# Nanobody variants against a DUF4258 protein

The target was a DUF4258 domain-containing protein from the DPANN group, possibly a single domain of it.

Target sequence: MRKRIKYSLHAEKRMIERGISEEQIKQILEGPDFVKSEGSKRRAEKAIDERKIRIVYIEEENYIKIVTVF

Starting nanobody, numbered sequentially rather than by an antibody scheme: QVQLVESGGGSVQAGGSLRLSCAASGNTLSNYTMGWFRQAPGKEREGVAALWGGTGSAYYADSVKGRFTVSLDNAKNTVYLQMNSLKPEDTALYYCAAYRSPEEEFALSPRQYNYWGQGTQVTVSA

All structures and outcomes here were computed, with each variant judged by the score of its predicted interface and none by experiment.

## The CDR3 loop

E104T/F106L was inferior by the score to the starting nanobody, which stayed the working design. The changes removed a negative charge and an aromatic ring from CDR3. Neither the start nor the variant could be placed reliably on the target, so there were no contacts to explain the difference.

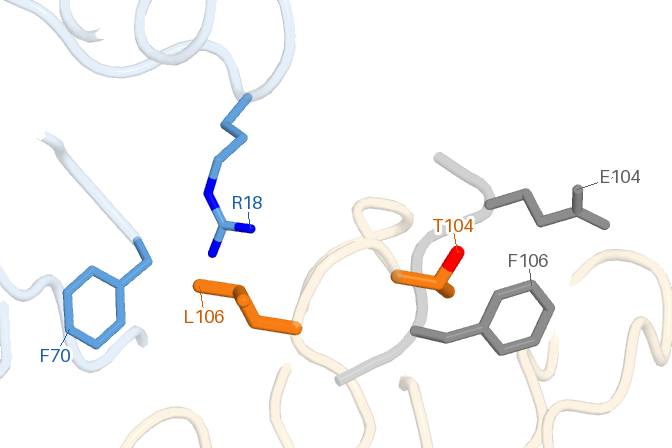
E104T/F106L near target R18 and F70, with the old binder laid onto the new pose, old side chains in gray, new ones in orange and target residues in blue. Only one of the repeated predictions is pictured each time, with dashes for its possible hydrogen bonds; the description keeps to bonds found in a majority of the models.

A107V/S109R also scored as inferior. It replaced two small CDR3 side chains with a branched hydrophobic one and a long, positively charged one. The binder's position remained uncertain, leaving the cause unknown.

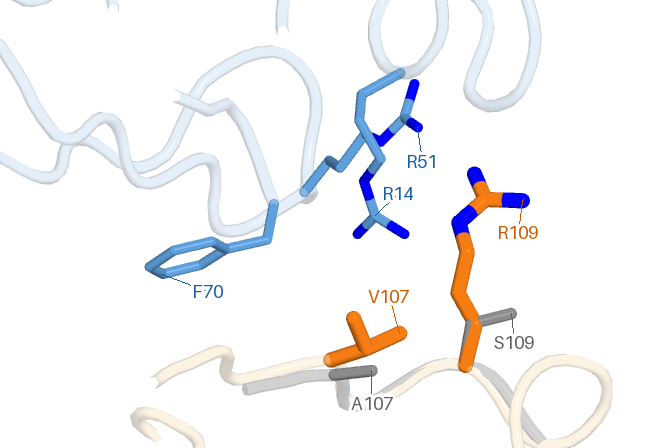
A107V/S109R near target R14, R51 and F70, with the old binder laid onto the new pose.

With F106M/Q112W, the score was again inferior to the start's. A flexible methionine replaced the ring at 106, and a large indole replaced the amide at 112. No dependable complex emerged in which to judge either.

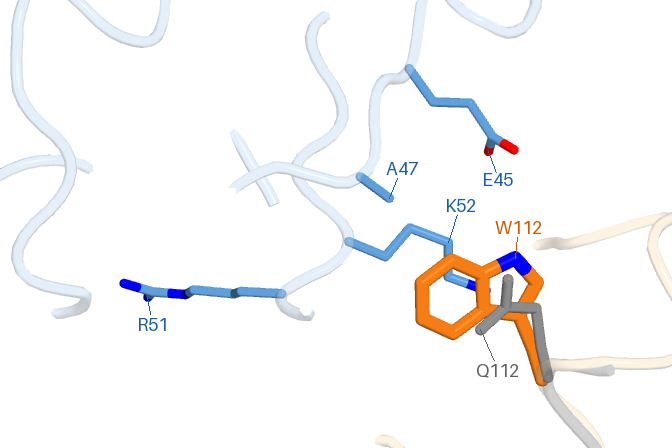
Q112W near target E45, A47, R51 and K52, with the old binder laid onto the new pose.

S109T/Q112E proved inferior by the score. Both changes were modest in shape, adding a methyl group at 109 and turning an amide into an acid at 112. The placement was still too doubtful to tie the result to a contact.

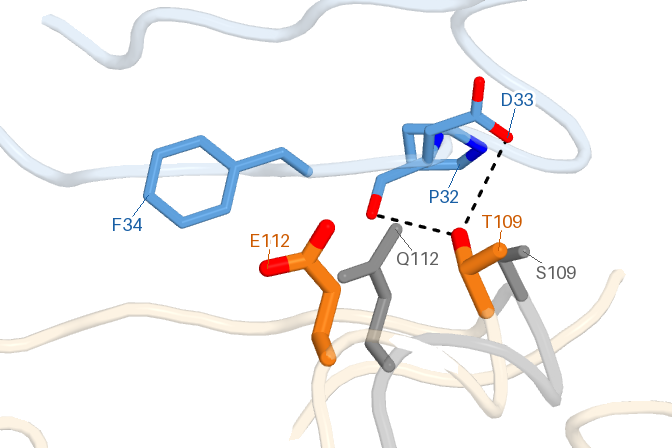
S109T/Q112E with target P32, D33 and F34.

## Y59 in CDR2 and the middle of CDR3

The score rated Y59K/A107N inferior to the start. This variant traded a CDR2 tyrosine for a positive charge and put a polar amide in CDR3. Like its parent, it had no settled position on the target.

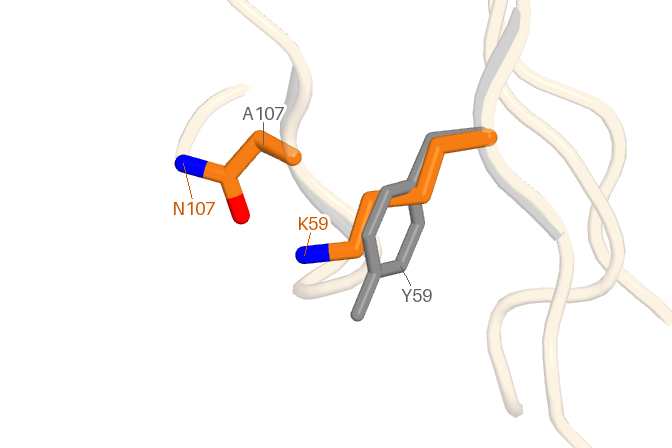
Y59K/A107N, with the old binder laid onto the new pose and no target residue close enough to be drawn.

F106L/L108I came out inferior as well. Both CDR3 positions stayed hydrophobic while changing shape, but the predicted arrangement was too uncertain to show what either side chain faced.

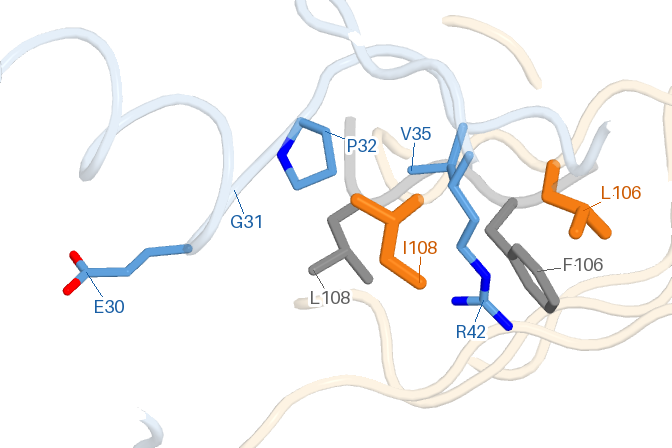
F106L/L108I with target E30, G31, P32, V35 and R42.

For Y59F/S109D, the score was inferior to that of the working design. The binder kept its ring at 59, lost the hydroxyl on it, and gained an acid at 109. There were no trustworthy contacts to compare.

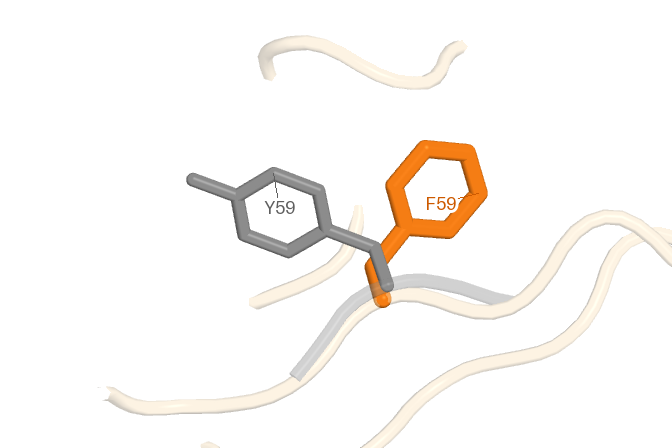
Y59F, with the old binder laid onto the new pose and no target residue close enough to be drawn.

F106L/A107M was inferior by the score. It shifted hydrophobic bulk from position 106 to its neighbour without producing a reliable complex. All three variants containing L106 had now fallen below the start, though each had a second change that could have been responsible.

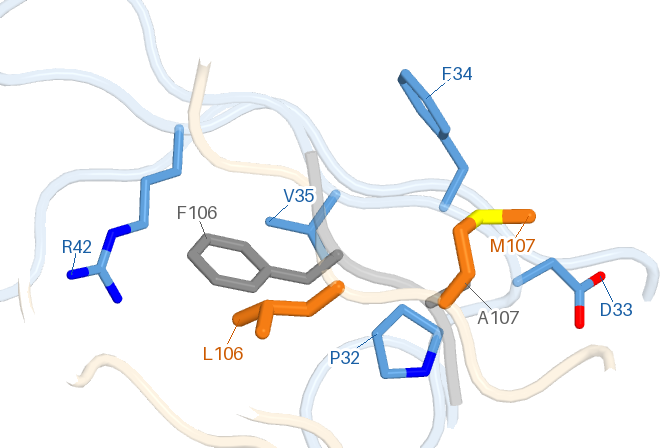
F106L/A107M with target P32, D33, F34, V35 and R42.

Y59L/E104V, too, gave an inferior score. Aliphatic side chains replaced a tyrosine and a glutamate, removing their capacity for side-chain hydrogen bonds. Whether that mattered could not be read from so uncertain a structure.

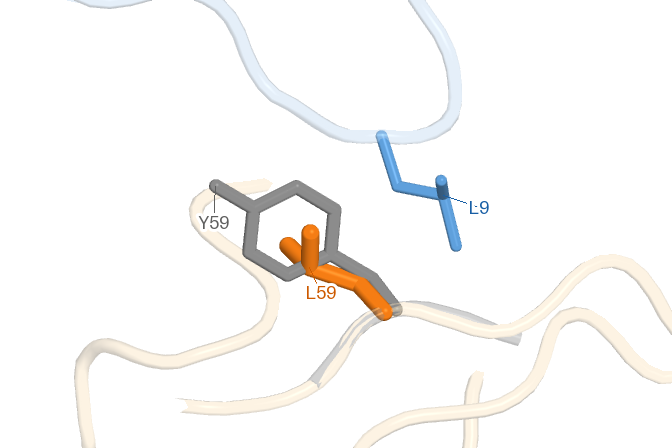
Y59L near target L9, with the old binder laid onto the new pose.

## Along CDR3 from R100 to Q112

By the score, E104T/L108F was inferior, and the starting nanobody remained the working design. The variant shortened and neutralized position 104 and added a ring at 108. Its placement was unresolved, so the loss had no structural explanation.

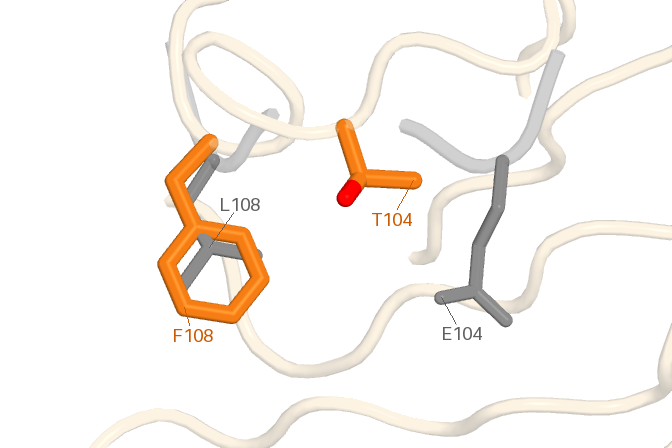
E104T/L108F, with the old binder laid onto the new pose and no target residue close enough to be drawn.

E105S/Q112F was superior by the score and became the working design. Where the start had no reliable placement, this variant set CDR3 along the target strand running from D33 to S37. The new S105 rested against target F34, and the new F112 lay against both D33 and F34.

A phenyl ring is a natural partner for an exposed phenylalanine, and removing a glutamate may have eased the approach to a strand bearing the acidic D33. Both ideas are inferences, and the two changes could not be credited separately. Tryptophan at 112 had accompanied a loss in F106M/Q112W, so an aromatic residue there did not guarantee a gain.

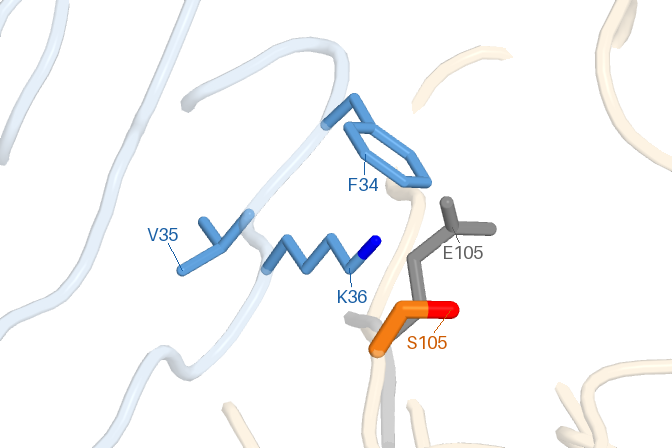
E105S with target F34, V35 and K36.

R100K/E104D was markedly inferior by the score, although both changes conserved charge. In the working design, binder R100 had no consistent contact with the target. Binder E104, however, lay against target S37 and hydrogen-bonded to it, both backbone to backbone and through a side chain. The variant could no longer be placed reliably.

Aspartate is one methylene shorter than glutamate and may have been unable to reach S37 in the same way. That would fit the earlier losses with the shorter threonine and valine at 104, although those offered no contacts to check. R100 might also have supported the loop's shape, so its replacement could not be ruled out as a cause.

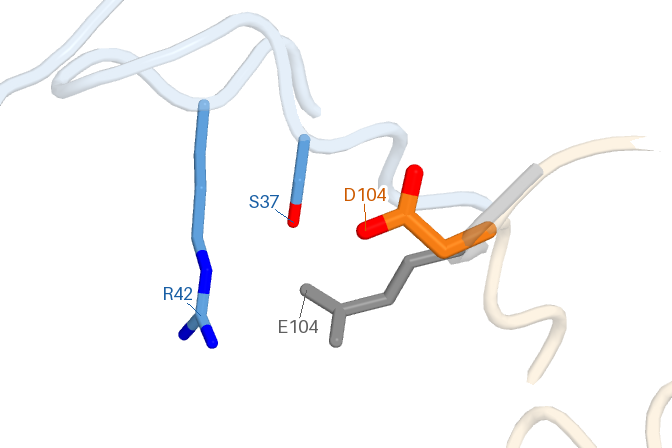
E104D with target S37 and R42.

F106M/A107S scored as far superior and was carried forward, together with E105S/Q112F, as the working design. Binder F106 had formed a backbone-to-backbone hydrogen bond with target V35. M106 kept that bond and also settled against target K36, whose long aliphatic stem is a plausible surface for a flexible methionine. Binder A107 had only grazed target D33 and F34, whereas S107 hydrogen-bonded to the D33 backbone and sat against F34. Serine offers a hydroxyl with little added bulk, which seemed to suit this close approach to the strand.

Contacts shifted elsewhere too. Binder A58 gained a backbone hydrogen bond to target R42, and binder Y99 came against F34. Framework D62 lost its packing and backbone hydrogen bond with target E30, escaping that like charge but ending up near another, target E59. The gain belonged to the pair of changes, since neither was tested alone and F106M had earlier been part of an inferior variant.

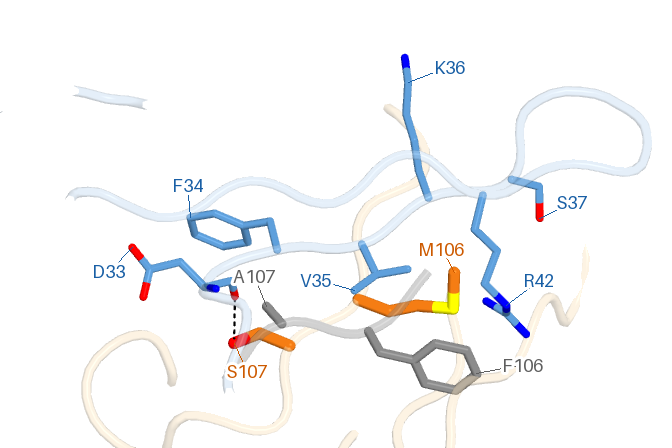
F106M/A107S with target D33, F34, V35, K36, S37 and R42.

## The binder's tyrosines and the residues around target F34

Y59V/Y99D was far inferior to the new working design by the score. Binder Y59 had lain across target P32, V35 and R42, while binder Y99 had contacted F34. With both rings gone, the complex lost its defined arrangement.

Valine probably could not cover the same surface as tyrosine, and aspartate put a charge where a ring had met a hydrophobic side chain. Either could explain the drop. Lysine, phenylalanine and leucine at 59 had also appeared only in inferior variants, but always with another change and before there was a reliable complex.

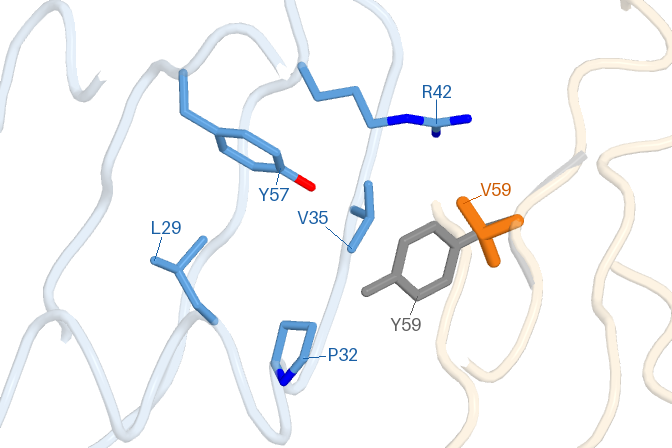
Y59V with target L29, P32, V35, R42 and Y57, the variant laid onto the earlier design's pose.

The score for Y99R/S107E was also far inferior. Binder Y99 and S107 had both touched target F34, and S107 had supplied the hydrogen bond to the D33 backbone. No dependable placement survived their replacement.

Two long, charged side chains were probably a poor match for the F34 ring, and glutamate at 107 would have brought a negative charge close to target D33. Charges of both signs had now been tried at 99 with large losses, consistent with a preference for an uncharged ring, though neither change was isolated.

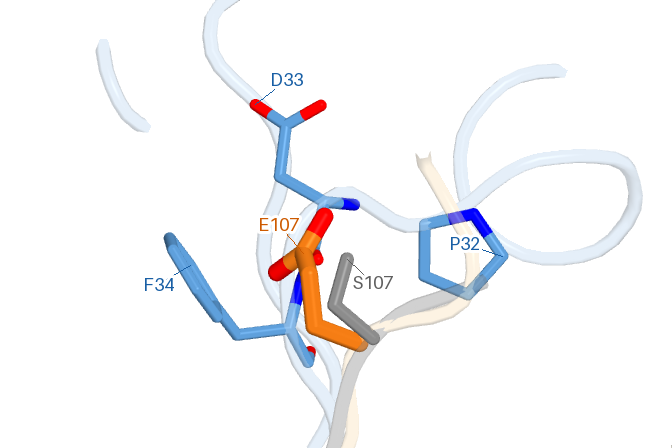
S107E with target P32, D33 and F34, the variant laid onto the earlier design's pose.

S107Y/F112E was inferior by a wide margin in the score. It removed both the small hydrogen-bonding serine and the phenylalanine that had covered target D33 and F34, and the binder's position became uncertain.

Tyrosine retains a hydroxyl but holds it much farther from the backbone, so it was unlikely to reproduce the serine's bond and may have crowded the strand. Glutamate at 112, also present in the inferior S109T/Q112E, would have put an acid beside target D33 in place of a ring.

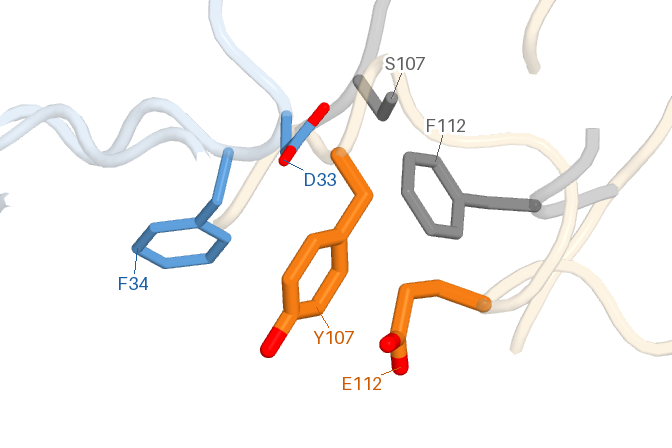
S107Y/F112E with target D33 and F34.

S105Y/S107Y gave a far inferior score as well, leaving the working design unchanged. Binder S105 had by then only brushed target F34 and V35, while S107 held its hydrogen bond to D33 and its contact with F34. The variant had no reliable placement.

The light contact at 105 did not necessarily mean there was room to fill, and two bulky rings may have kept CDR3 from lying along the strand. Y107 was shared with the preceding variant, however, so it could have caused the loss without any penalty from Y105.

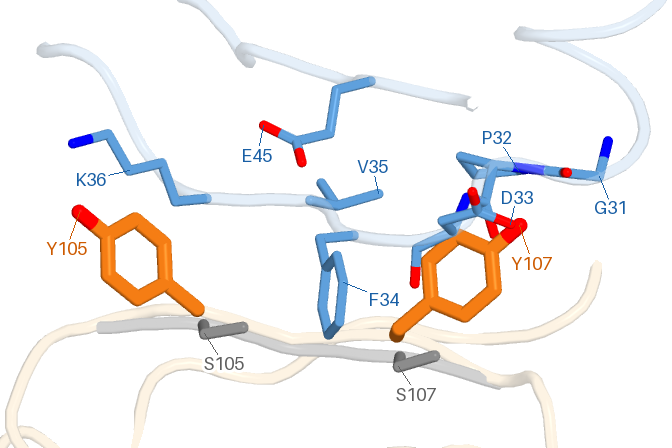
S105Y/S107Y with target G31 through K36 and E45, the variant laid onto the earlier design's pose.

## The interface as a whole

The best design was E105S/F106M/A107S/Q112F. It was far superior to the start by the score, although its predicted interface was only moderately confident.

Final sequence: QVQLVESGGGSVQAGGSLRLSCAASGNTLSNYTMGWFRQAPGKEREGVAALWGGTGSAYYADSVKGRFTVSLDNAKNTVYLQMNSLKPEDTALYYCAAYRSPEESMSLSPRFYNYWGQGTQVTVSA

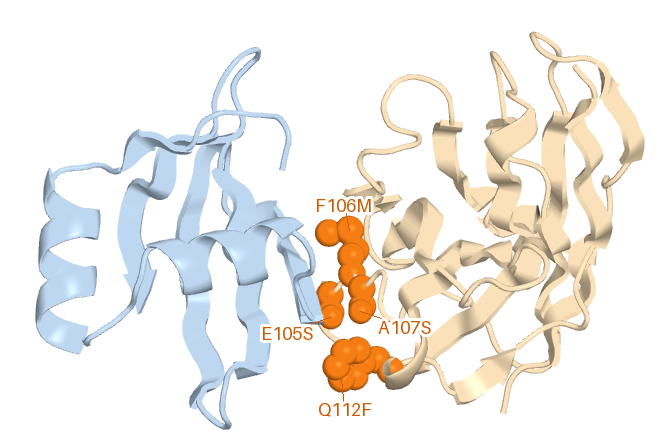
The final complex, with the target in pale blue, the binder in pale orange and the side chains that differ from the start as orange spheres.

The predictions favor a binder that lays CDR3 along target D33 to S37 and surrounds F34 with uncharged side chains. In the best design, binder Y99 and F112 supplied rings against F34, while a small hydroxyl-bearing residue at 107 touched it and bonded to the D33 backbone. Serine at 105 sat at the margin. Farther along, flexible M106 lay against target K36 and paired its backbone with V35, and a full-length glutamate at 104 contacted K36 and hydrogen-bonded to S37.

Beside the strand, the models favor keeping binder Y59 over target P32, V35 and R42, with the backbone of binder A58 bonded to R42. Positive charges complemented the target's acids, with salt bridges from binder R111 to target D33 and from binder K65 to target E59. Those bridges were never tested by a change, nor was the possibly unfavorable approach of binder D62 to target E59.

The predictions argue against charged residues at binder positions 99, 107 and 112 where they would face D33 and F34, against bulk at 107 and perhaps 105, and against shortening E104 or replacing Y59. Because every variant carried two changes, these preferences are best supported in combination and remain inferences for any single position.